Side-chain swaps in a nanobody against a bacterial thioredoxin

The target is a thiol-disulfide isomerase/thioredoxin from Burkholderiales.

Target sequence: MPASEPLLIACLCAAWCGTCREYEPLFDSLRSEHPGARFAWVDIEDNDEVLGPIDVENFPTLLIARGDTPLFFGTVMPHLQTLARLVQSAVDGNLPGVREAGLEGMPARIRALPSDGL

Starting nanobody, numbered sequentially along the chain: QVQLQESGGGLVQPGGSLRLSCAASGDVSSIFMVGWYRQSPGKQRELVATIDVGGYADHVYSVKGRFTISRENAKNAWYLQMNSLKPEDTGVYYCHALLRRGRNSWGQGTQVTVSS

Computed backbone of the complex, before any changes:
């Protein structure tokens, strides 16, 4: 097992969000192309503990992290090319770390979910 | 925060050309990707083209070969060169910035009208 931590690509959504339903198949298609990364679909109304002090008001919101280090955190448009470029940039090591108060614990809380949004 | 200002729209004949500009100010180092979107009368706003900080550009099928997105790093500016314009290209064109940490930013839009 390599000592480096794998990428986490987590989508924060809610079941009532139509944009999220549009985004989910795009998210799933990228999952199959990046088997070394962990893709998590997180319904935050069912799993609000992952947010900690962070307030997410818009969906879909994407978190990308390597290990516990956030690389991207923001609301995204449901375009496959945007997601593909973000994930590939993270894979290539071309996303610098994001410093934002309260964000640093979110990757670990998402990884700790019993069923990380299949 | 990032503020975006579009310019370069106007009235043009079919087959003509326009160059749209998007100037960014504020926390521009946080920009990961800039896109051009358009909203035609009676339709929803749609993606036209994107370019990320690595220089990877992508264009939707309907504009490939006619439109080219580009950037000028020194001026924090992005461009959409629009050639061989058609009446269906008519609409308000918006610049959009996806920031690595947080909020998207939109410009106020610039009108492009293609009519004979």
């Amino acid at each position: 097992m390599p000592a480096s931590e794998p990428l986490l690509i987590a989508c924060l959504c809610a079941a009532w969000c139509g944009t999220c339903r549009e985004y989910e198949p795009l998210f799933d298609s990228l999952r199959s192309e990046h088997p070394g990364a962990r893709f998590a679909w997180v319904d935050i109304e069912d799993n609000d503990e992952v947010l900690g002090p962070i307030d997410v008001e818009n969906f879909p919101t994407l978190l990308i992290a390597r290990g516990d280090t956030p690389l991207f955190f923001g609301t995204v448009m449901p375009h496959l090319q945007t997601l593909a470029r973000l994930v590939q940039s993270a894979v290539d090591g071309n996303l610098p770390g994001v410093r934002e108060a309260g964000l640093e614990g979110m990757p670990a809380r998402i990884r700790a979910l019993p069923s990380d949004g299949l | 925060q990032v503020q975006l200002q579009e310019s370069g729209g106007g009235l043009v004949q079919p087959g003509g050309s326009l160059r749209l500009s998007c100037a960014a100010s504020g926390d521009v180092s946080s920009i990961f990707m800039v896109g051009w979107y358009r909203q035609s009368p009676g339709k929803q706003r749609e993606l036209v083209a994107t370019i990320d900080v690595g220089g990877y550009a992508d264009h939707v099928y309907s504009v490939k070969g006619r439109f080219t997105i580009s950037r000028e790093n020194a001026k924090n500016a992005w461009y959409l060169q629009m050639n061989s314009l058609k009446p269906e290209d008519t609409g308000v064109y918006y610049c959009h910035a996806l920031l690595r940490r947080g909020r998207n930013s939109w410009g106020q839009g610039t009108q492009v009208t293609v009519s004979s």

All structures and binding outcomes here are computed predictions, not measurements.

The starting nanobody is the first baseline, the best design so far. Its CDR3 residue R100 rests on target P96, pairs backbone to backbone with target F73 and hydrogen-bonds to the backbone of target G97. What happens to binding with R100V? Predicted binding stays about the same, so the baseline stands. Valine loses the G97 bond but keeps the other contacts, which suggests that arginine's length and charge add little.

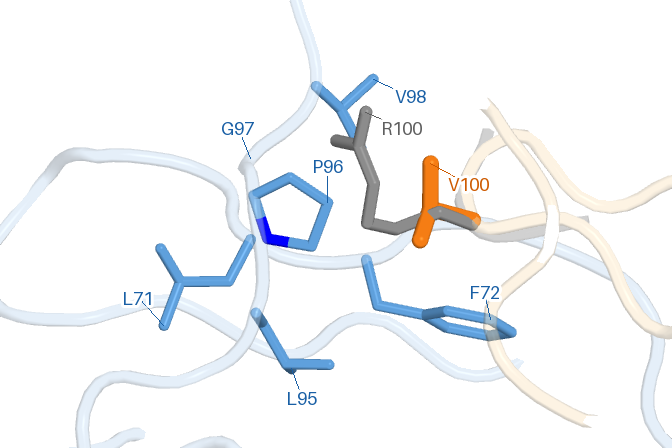
R100V near target L95, P96 and G97, with the old side chain gray, the new one orange and target residues blue. Throughout, dashed lines are the polar contacts of just the one model drawn; some don't hold up in repeat predictions, and the text doesn't count them.

In CDR2, D52 forms a salt bridge with target R85 and Y56 lies against it, while CDR3's G102 grazes target F73. How would you describe the impact of D52S/Y56K/G102Y? Strongly negative, in the prediction. The variant cannot be placed reliably on the target. Removing an acid and adding a lysine beside R85 plausibly spoils the charge match, though the bulky tyrosine could also be responsible.

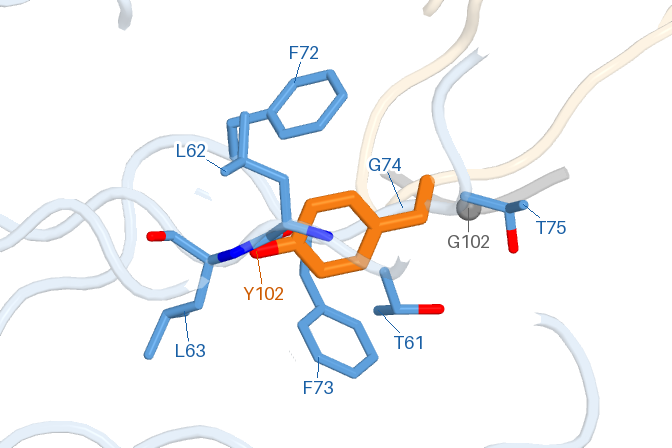
G102Y, overlaid on the baseline's pose, near target F72, F73 and G74.

Y56 contacts target R85, and in CDR3, L98 sits against target F72 and N104 hydrogen-bonds to the backbone of target T75. What would you expect Y56F/L98Q/N104S to do to binding? Weaken it, according to the model. F56 and Q98 keep their partners, but S104 hardly reaches T75, and framework Y37 loses its contact with target M77 and its bond to target H79. A polar glutamine may also suit F72 less well than leucine does.

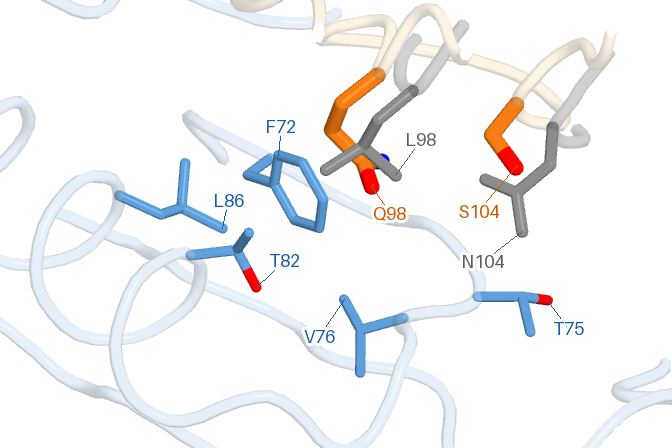
L98Q/N104S near target F72, T75 and V76.

True or false: L98F, replacing the leucine against target F72, strengthens binding. False; predicted binding gets much weaker, and no dependable complex emerges. Phenylalanine is also hydrophobic, so the likely problem is a ring too large or rigid for the space.

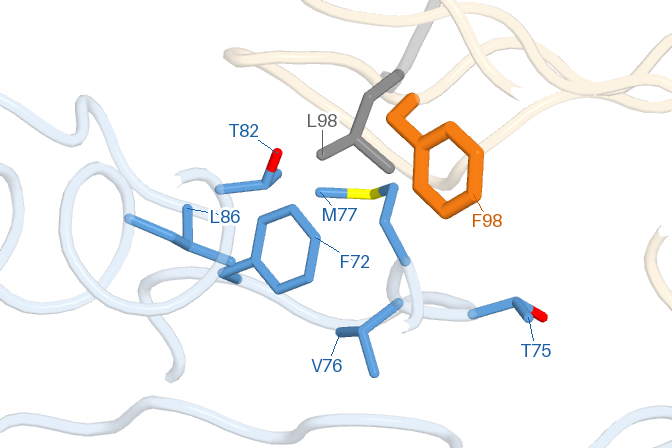
L98F near target F72, T82 and L86.

CDR1's F32 nestles against target R85, L86, S89 and L95. CDR3's L99 brushes target F72, and N104 bonds to target T75. Which way does F32I/L99A/N104F shift affinity? Sharply downward in the prediction, with the binding position left uncertain. The variant removes both a well-packed ring and a hydrogen-bonding side chain, and either loss could matter.

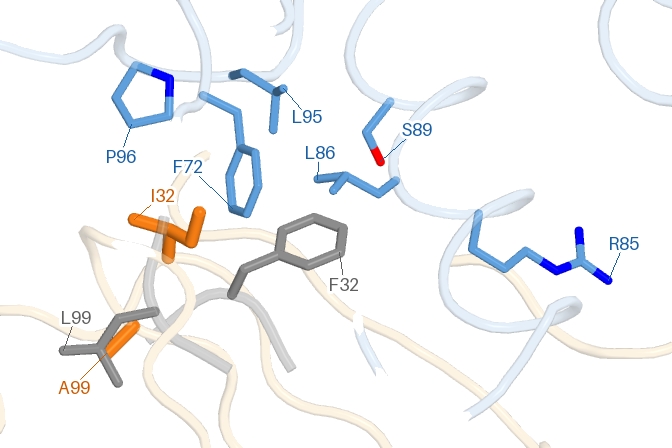
F32I/L99A near target F72, L86 and L95.

CDR1's M33 lies against target T82 and R85, Y56 also meets R85, and G102 skims target F73. What happens with M33A/Y56E/G102L? Predicted binding falls steeply, and the model finds no convincing fit. Alanine offers less packing surface and leucine may crowd a loop that suits glycine, but the effects cannot be separated.

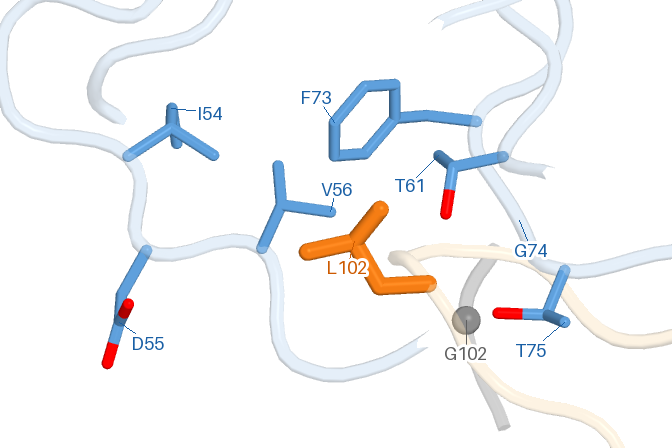
G102L near target F73, G74 and T75.

How would you describe the impact of F32I alone, at the ring touching target R85, L86, S89 and L95? Very negative, the model says, with no trustworthy placement. This swap would suffice to explain the result for F32I/L99A/N104F. Isoleucine branches close to the backbone and may fit awkwardly where a flat ring lies comfortably.

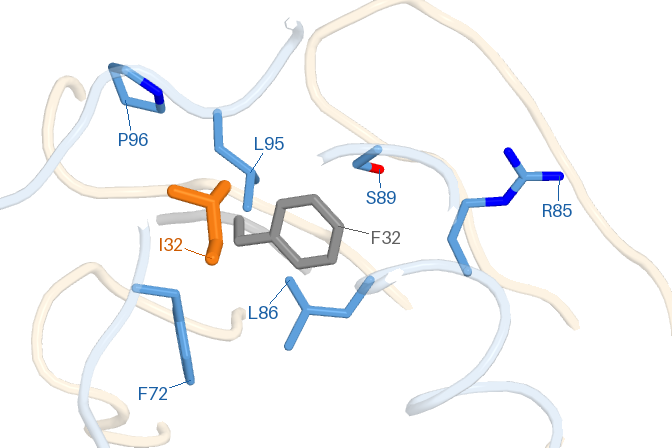
F32I near target R85, L86, S89 and L95.

Y56 leans on target R85, G102 lightly meets target F73, and N104 bonds to target T75. What would you expect from Y56S/G102Q/N104T? Much weaker predicted binding, without a well-defined complex. Serine gives up the ring beside R85, threonine may not reach the T75 backbone, and glutamine restricts the loop. Any of these could contribute.

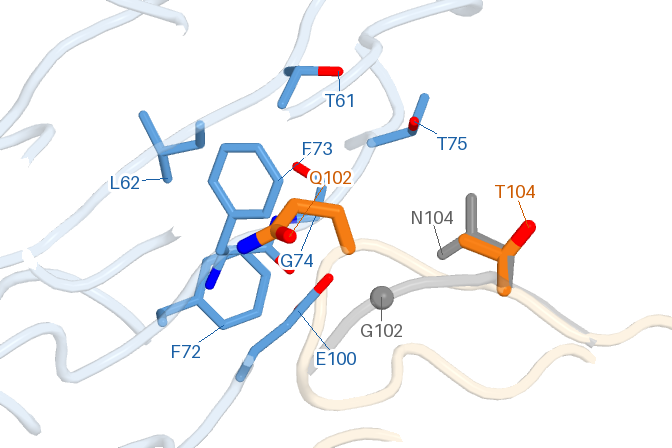
G102Q/N104T, overlaid on the baseline's pose, near target F73, G74 and T75.

True or false: F32A, removing the ring from target R85, L86, S89 and L95, strengthens binding. True, predicted binding improves, and this variant becomes the baseline. Alanine only grazes target F72, L86 and L95, but its neighbors make new contacts: M33 with target L86, D52 more closely with target R85, and V53 with target N94. At target H79, Y37 loses its bond and L47 its packing. A small side chain may let the nanobody settle differently, as branched isoleucine apparently does not.

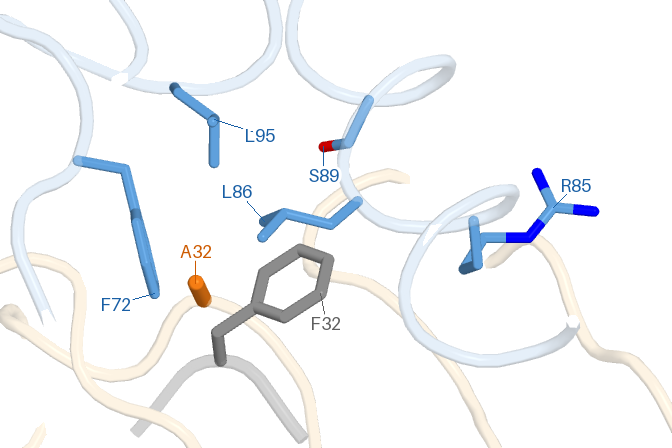
F32A near target F72, L86 and L95.

A32 now makes only light contact with target F72, L86 and L95, L99 brushes F72, and N104 bonds to target T75. Which way does A32F/L99F/N104D shift affinity? Downward, by the model's estimate. F32 regains its old contacts, F99 still hardly meets F72, and D104 trades the T75 bond for a faint touch on target M77. G102 gains backbone bonds to target F73 and T75, and D58 bonds to target Q81 but loses a salt bridge to target R85. The new contacts of M33 and V53 also go, so the cost may come both from undoing F32A and from placing an acid near hydrophobic M77.

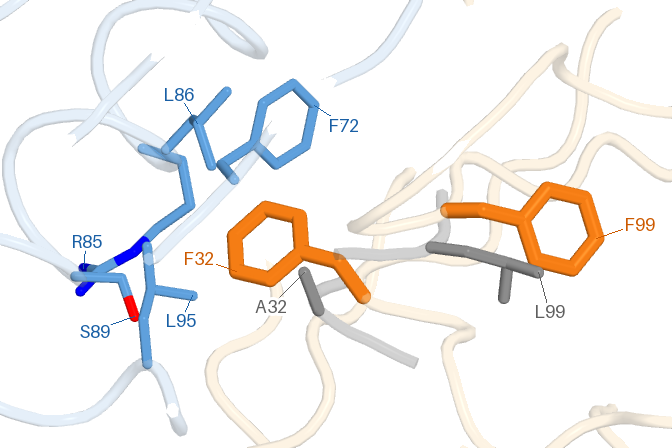
A32F/L99F near target F72, R85 and L86.

Y56 rests on target R85, and N104 bonds to the backbone of target T75. What happens with Y56H/N104M? Predicted binding increases, and both swaps join F32A in the baseline. H56 only skirts target R85, D92 and N94, while M104 keeps a backbone-mediated bond to T75 and packs against target V76 and M77. That added hydrophobic contact is a plausible reason, although neither swap is tested alone.

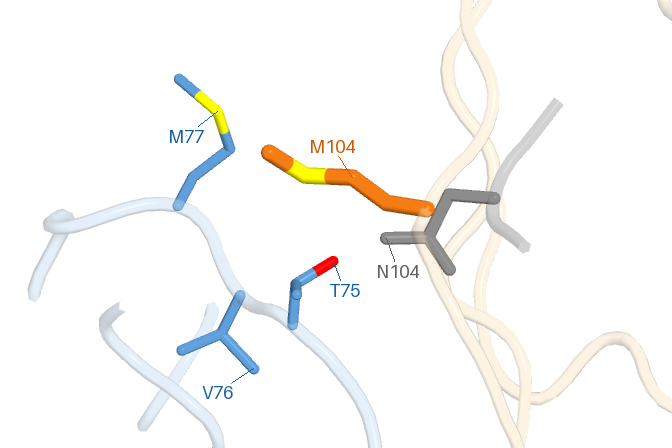
N104M near target T75, V76 and M77.

In this baseline, A32 contacts target F72, and M33 contacts target T82, R85 and L86. R100 lies against target L95 and P96 and bonds to the backbone of target F73, P96 and G97. How would you describe the impact of A32F/M33E/R100V? Positive, in the prediction, and all three swaps are carried forward. F32 again fills its site, E33 forms a hydrogen bond to T82 and a salt bridge to target R85, and V100 keeps only P96. T50 and H56 gain bonds to R85, and Y37 recovers its bond to target H79, though L47 and D52 give up some packing. The richer polar network around R85 may explain the gain.

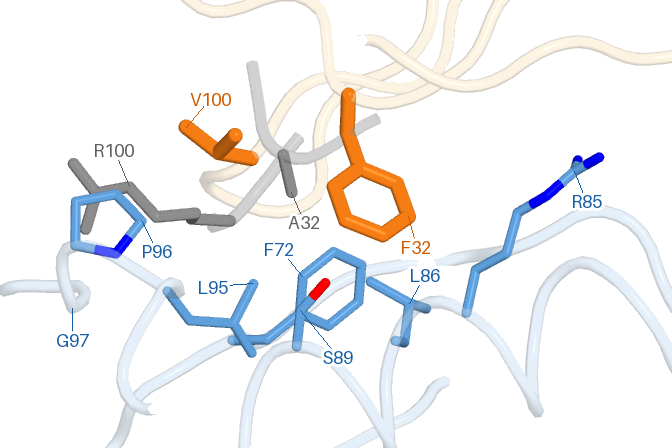
A32F/R100V near target R85, L86, L95 and P96.

F32 is back against target R85, L86, S89 and L95, H56 makes a backbone-mediated bond with R85, and L98 meets target F72. What would you expect F32A/H56F/L98R to do? Weaken predicted binding greatly, leaving no credible arrangement. Since F32A helps in the starting design, a charged arginine against F72 is the more natural suspect, though alanine may behave differently in this baseline.

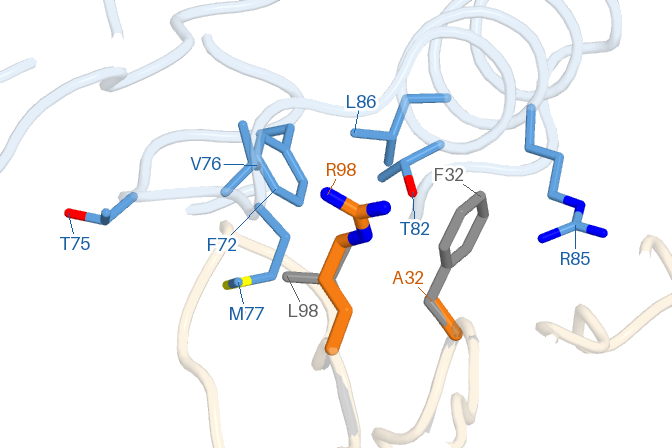
F32A/L98R, overlaid on the baseline's pose, near target F72, R85 and L86.

CDR2's D58 touches target Q81, and L99 just reaches target F72. True or false: D58F/L99F strengthens binding. False; predicted binding is essentially unchanged, and the baseline stays. Each ring makes the same contact as the residue it replaces, suggesting that both positions have room to spare.

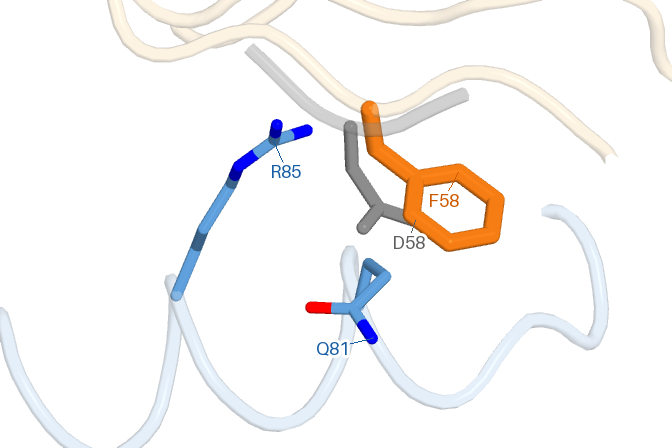
D58F near target Q81 and R85.

F32 occupies its site by target L86 and L95, D58 meets target Q81, and G102 skims target F72 through T75. Which way does F32L/D58E/G102E shift affinity? Far downward in the model, which cannot settle on a complex. Position 58 tolerates even a ring, so suspicion falls on the altered shape at 32 or the new side chain at 102.

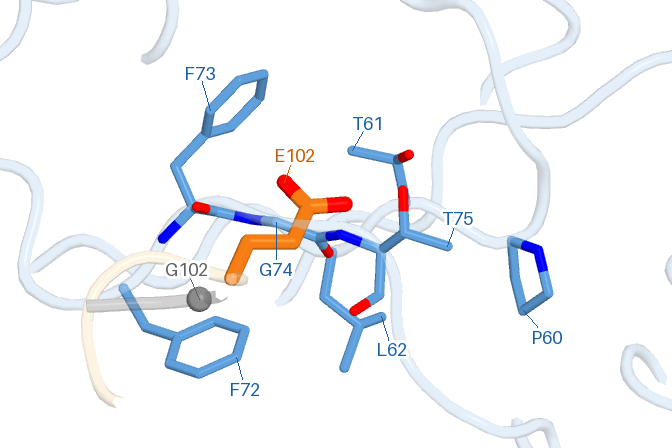
G102E, overlaid on the baseline's pose, near target F73, G74 and T75.

M104 lies along target T75, V76 and M77. What happens with M104K? Predicted binding drops drastically, and the placement becomes unreliable. Lysine is similarly long and flexible, so its charge is probably what this largely nonpolar patch rejects.

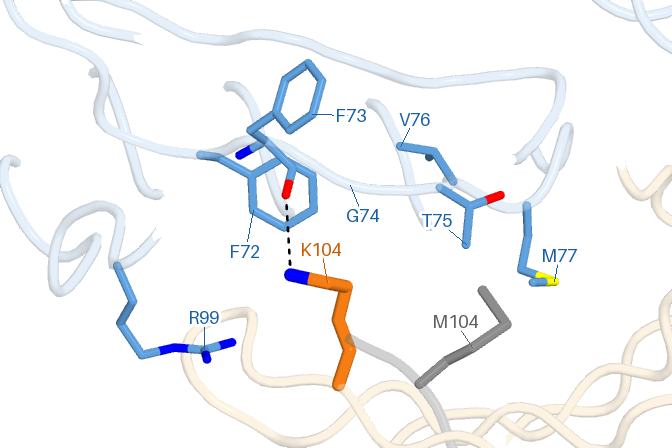
M104K near target T75, V76 and M77.

D52 packs against target R85 and forms a salt bridge with it, while D58 touches target Q81. How would you describe the impact of D52E/D58T? Severely negative, as modelled, with no secure fit. Glutamate keeps the charge, but its extra length may misplace the acid in the crowded network around R85. Threonine's branching could also play a part.

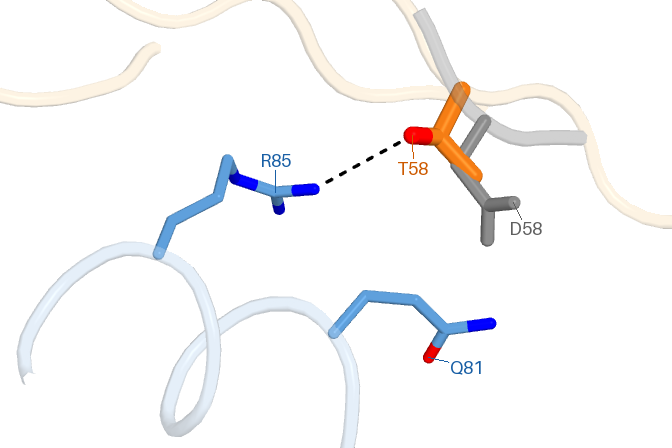
D58T near target Q81 and R85.

CDR2's T50 hydrogen-bonds to target R85, and L98 sits against target F72. What would you expect from T50D/L98D? A large loss of predicted binding, with no clear docking position. Burying an acid against F72 is probably costly, and another acid near E33 and D52 could add repulsion.

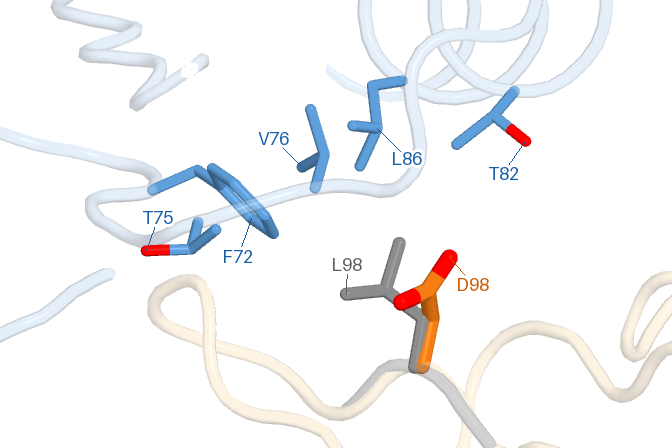
L98D, overlaid on the baseline's pose, near target F72, T82 and L86.

E33 bonds to target T82 and R85, and M104 covers target T75, V76 and M77. True or false: E33P/M104F strengthens binding. False; predicted binding is far weaker, and the complex is unresolved. Proline removes the salt bridge and may distort CDR1, while a rigid ring may not follow the surface as methionine does.

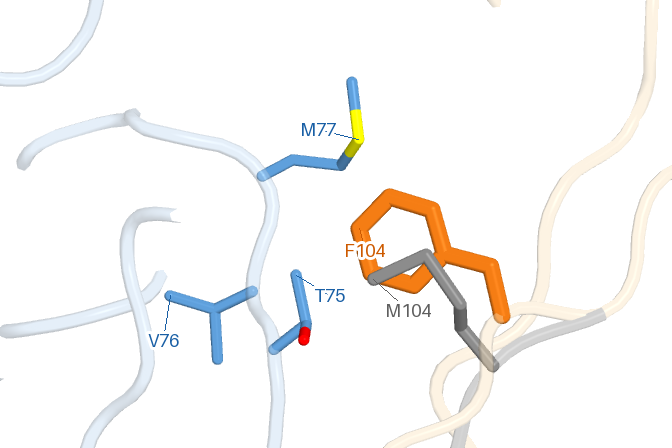
M104F, overlaid on the baseline's pose, near target T75, V76 and M77.

The best design overall is the baseline reached with A32F/M33E/R100V. It differs from the start by M33E/Y56H/R100V/N104M, is predicted to bind far better, and has a confidently modelled interface.

Final nanobody: QVQLQESGGGLVQPGGSLRLSCAASGDVSSIFEVGWYRQSPGKQRELVATIDVGGHADHVYSVKGRFTISRENAKNAWYLQMNSLKPEDTGVYYCHALLVRGRMSWGQGTQVTVSS

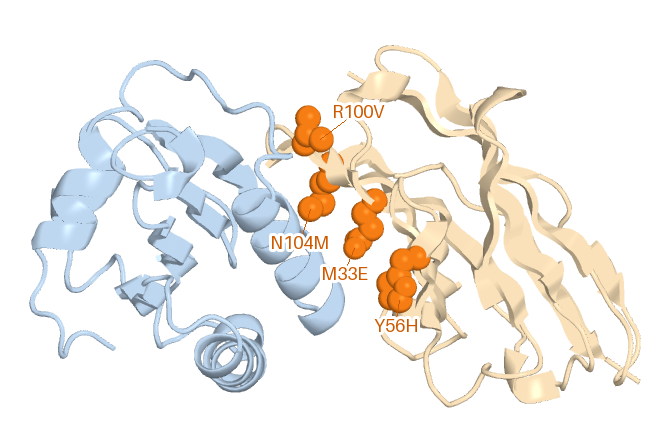
The whole final complex, with the target pale blue, the nanobody pale orange and side chains that differ from the start as orange spheres.

The predictions favor a binder that surrounds the target's helical R85 with well-placed acids and hydrogen-bonding partners, here E33, D52, T50 and H56. Beside them, F32 covers target L86, S89 and L95. Alanine at 32 also works in the starting design, but isoleucine fares badly.

The predictions also favor nonpolar side chains of the right shape: leucine at 98 against target F72, and flexible methionine at 104 along target T75 to M77. Nanobody Y37, L47, H96 and W106 complete the contact around target M77 and H79. Positions 58, 99 and 100 appear more forgiving.

The clearest things to avoid, by these predictions, are isoleucine at 32, a bulky ring at 98 and lysine at 104. Polar or charged residues at 98, and any replacement of D52 or G102, also look risky, though those swaps appear only in combination with others.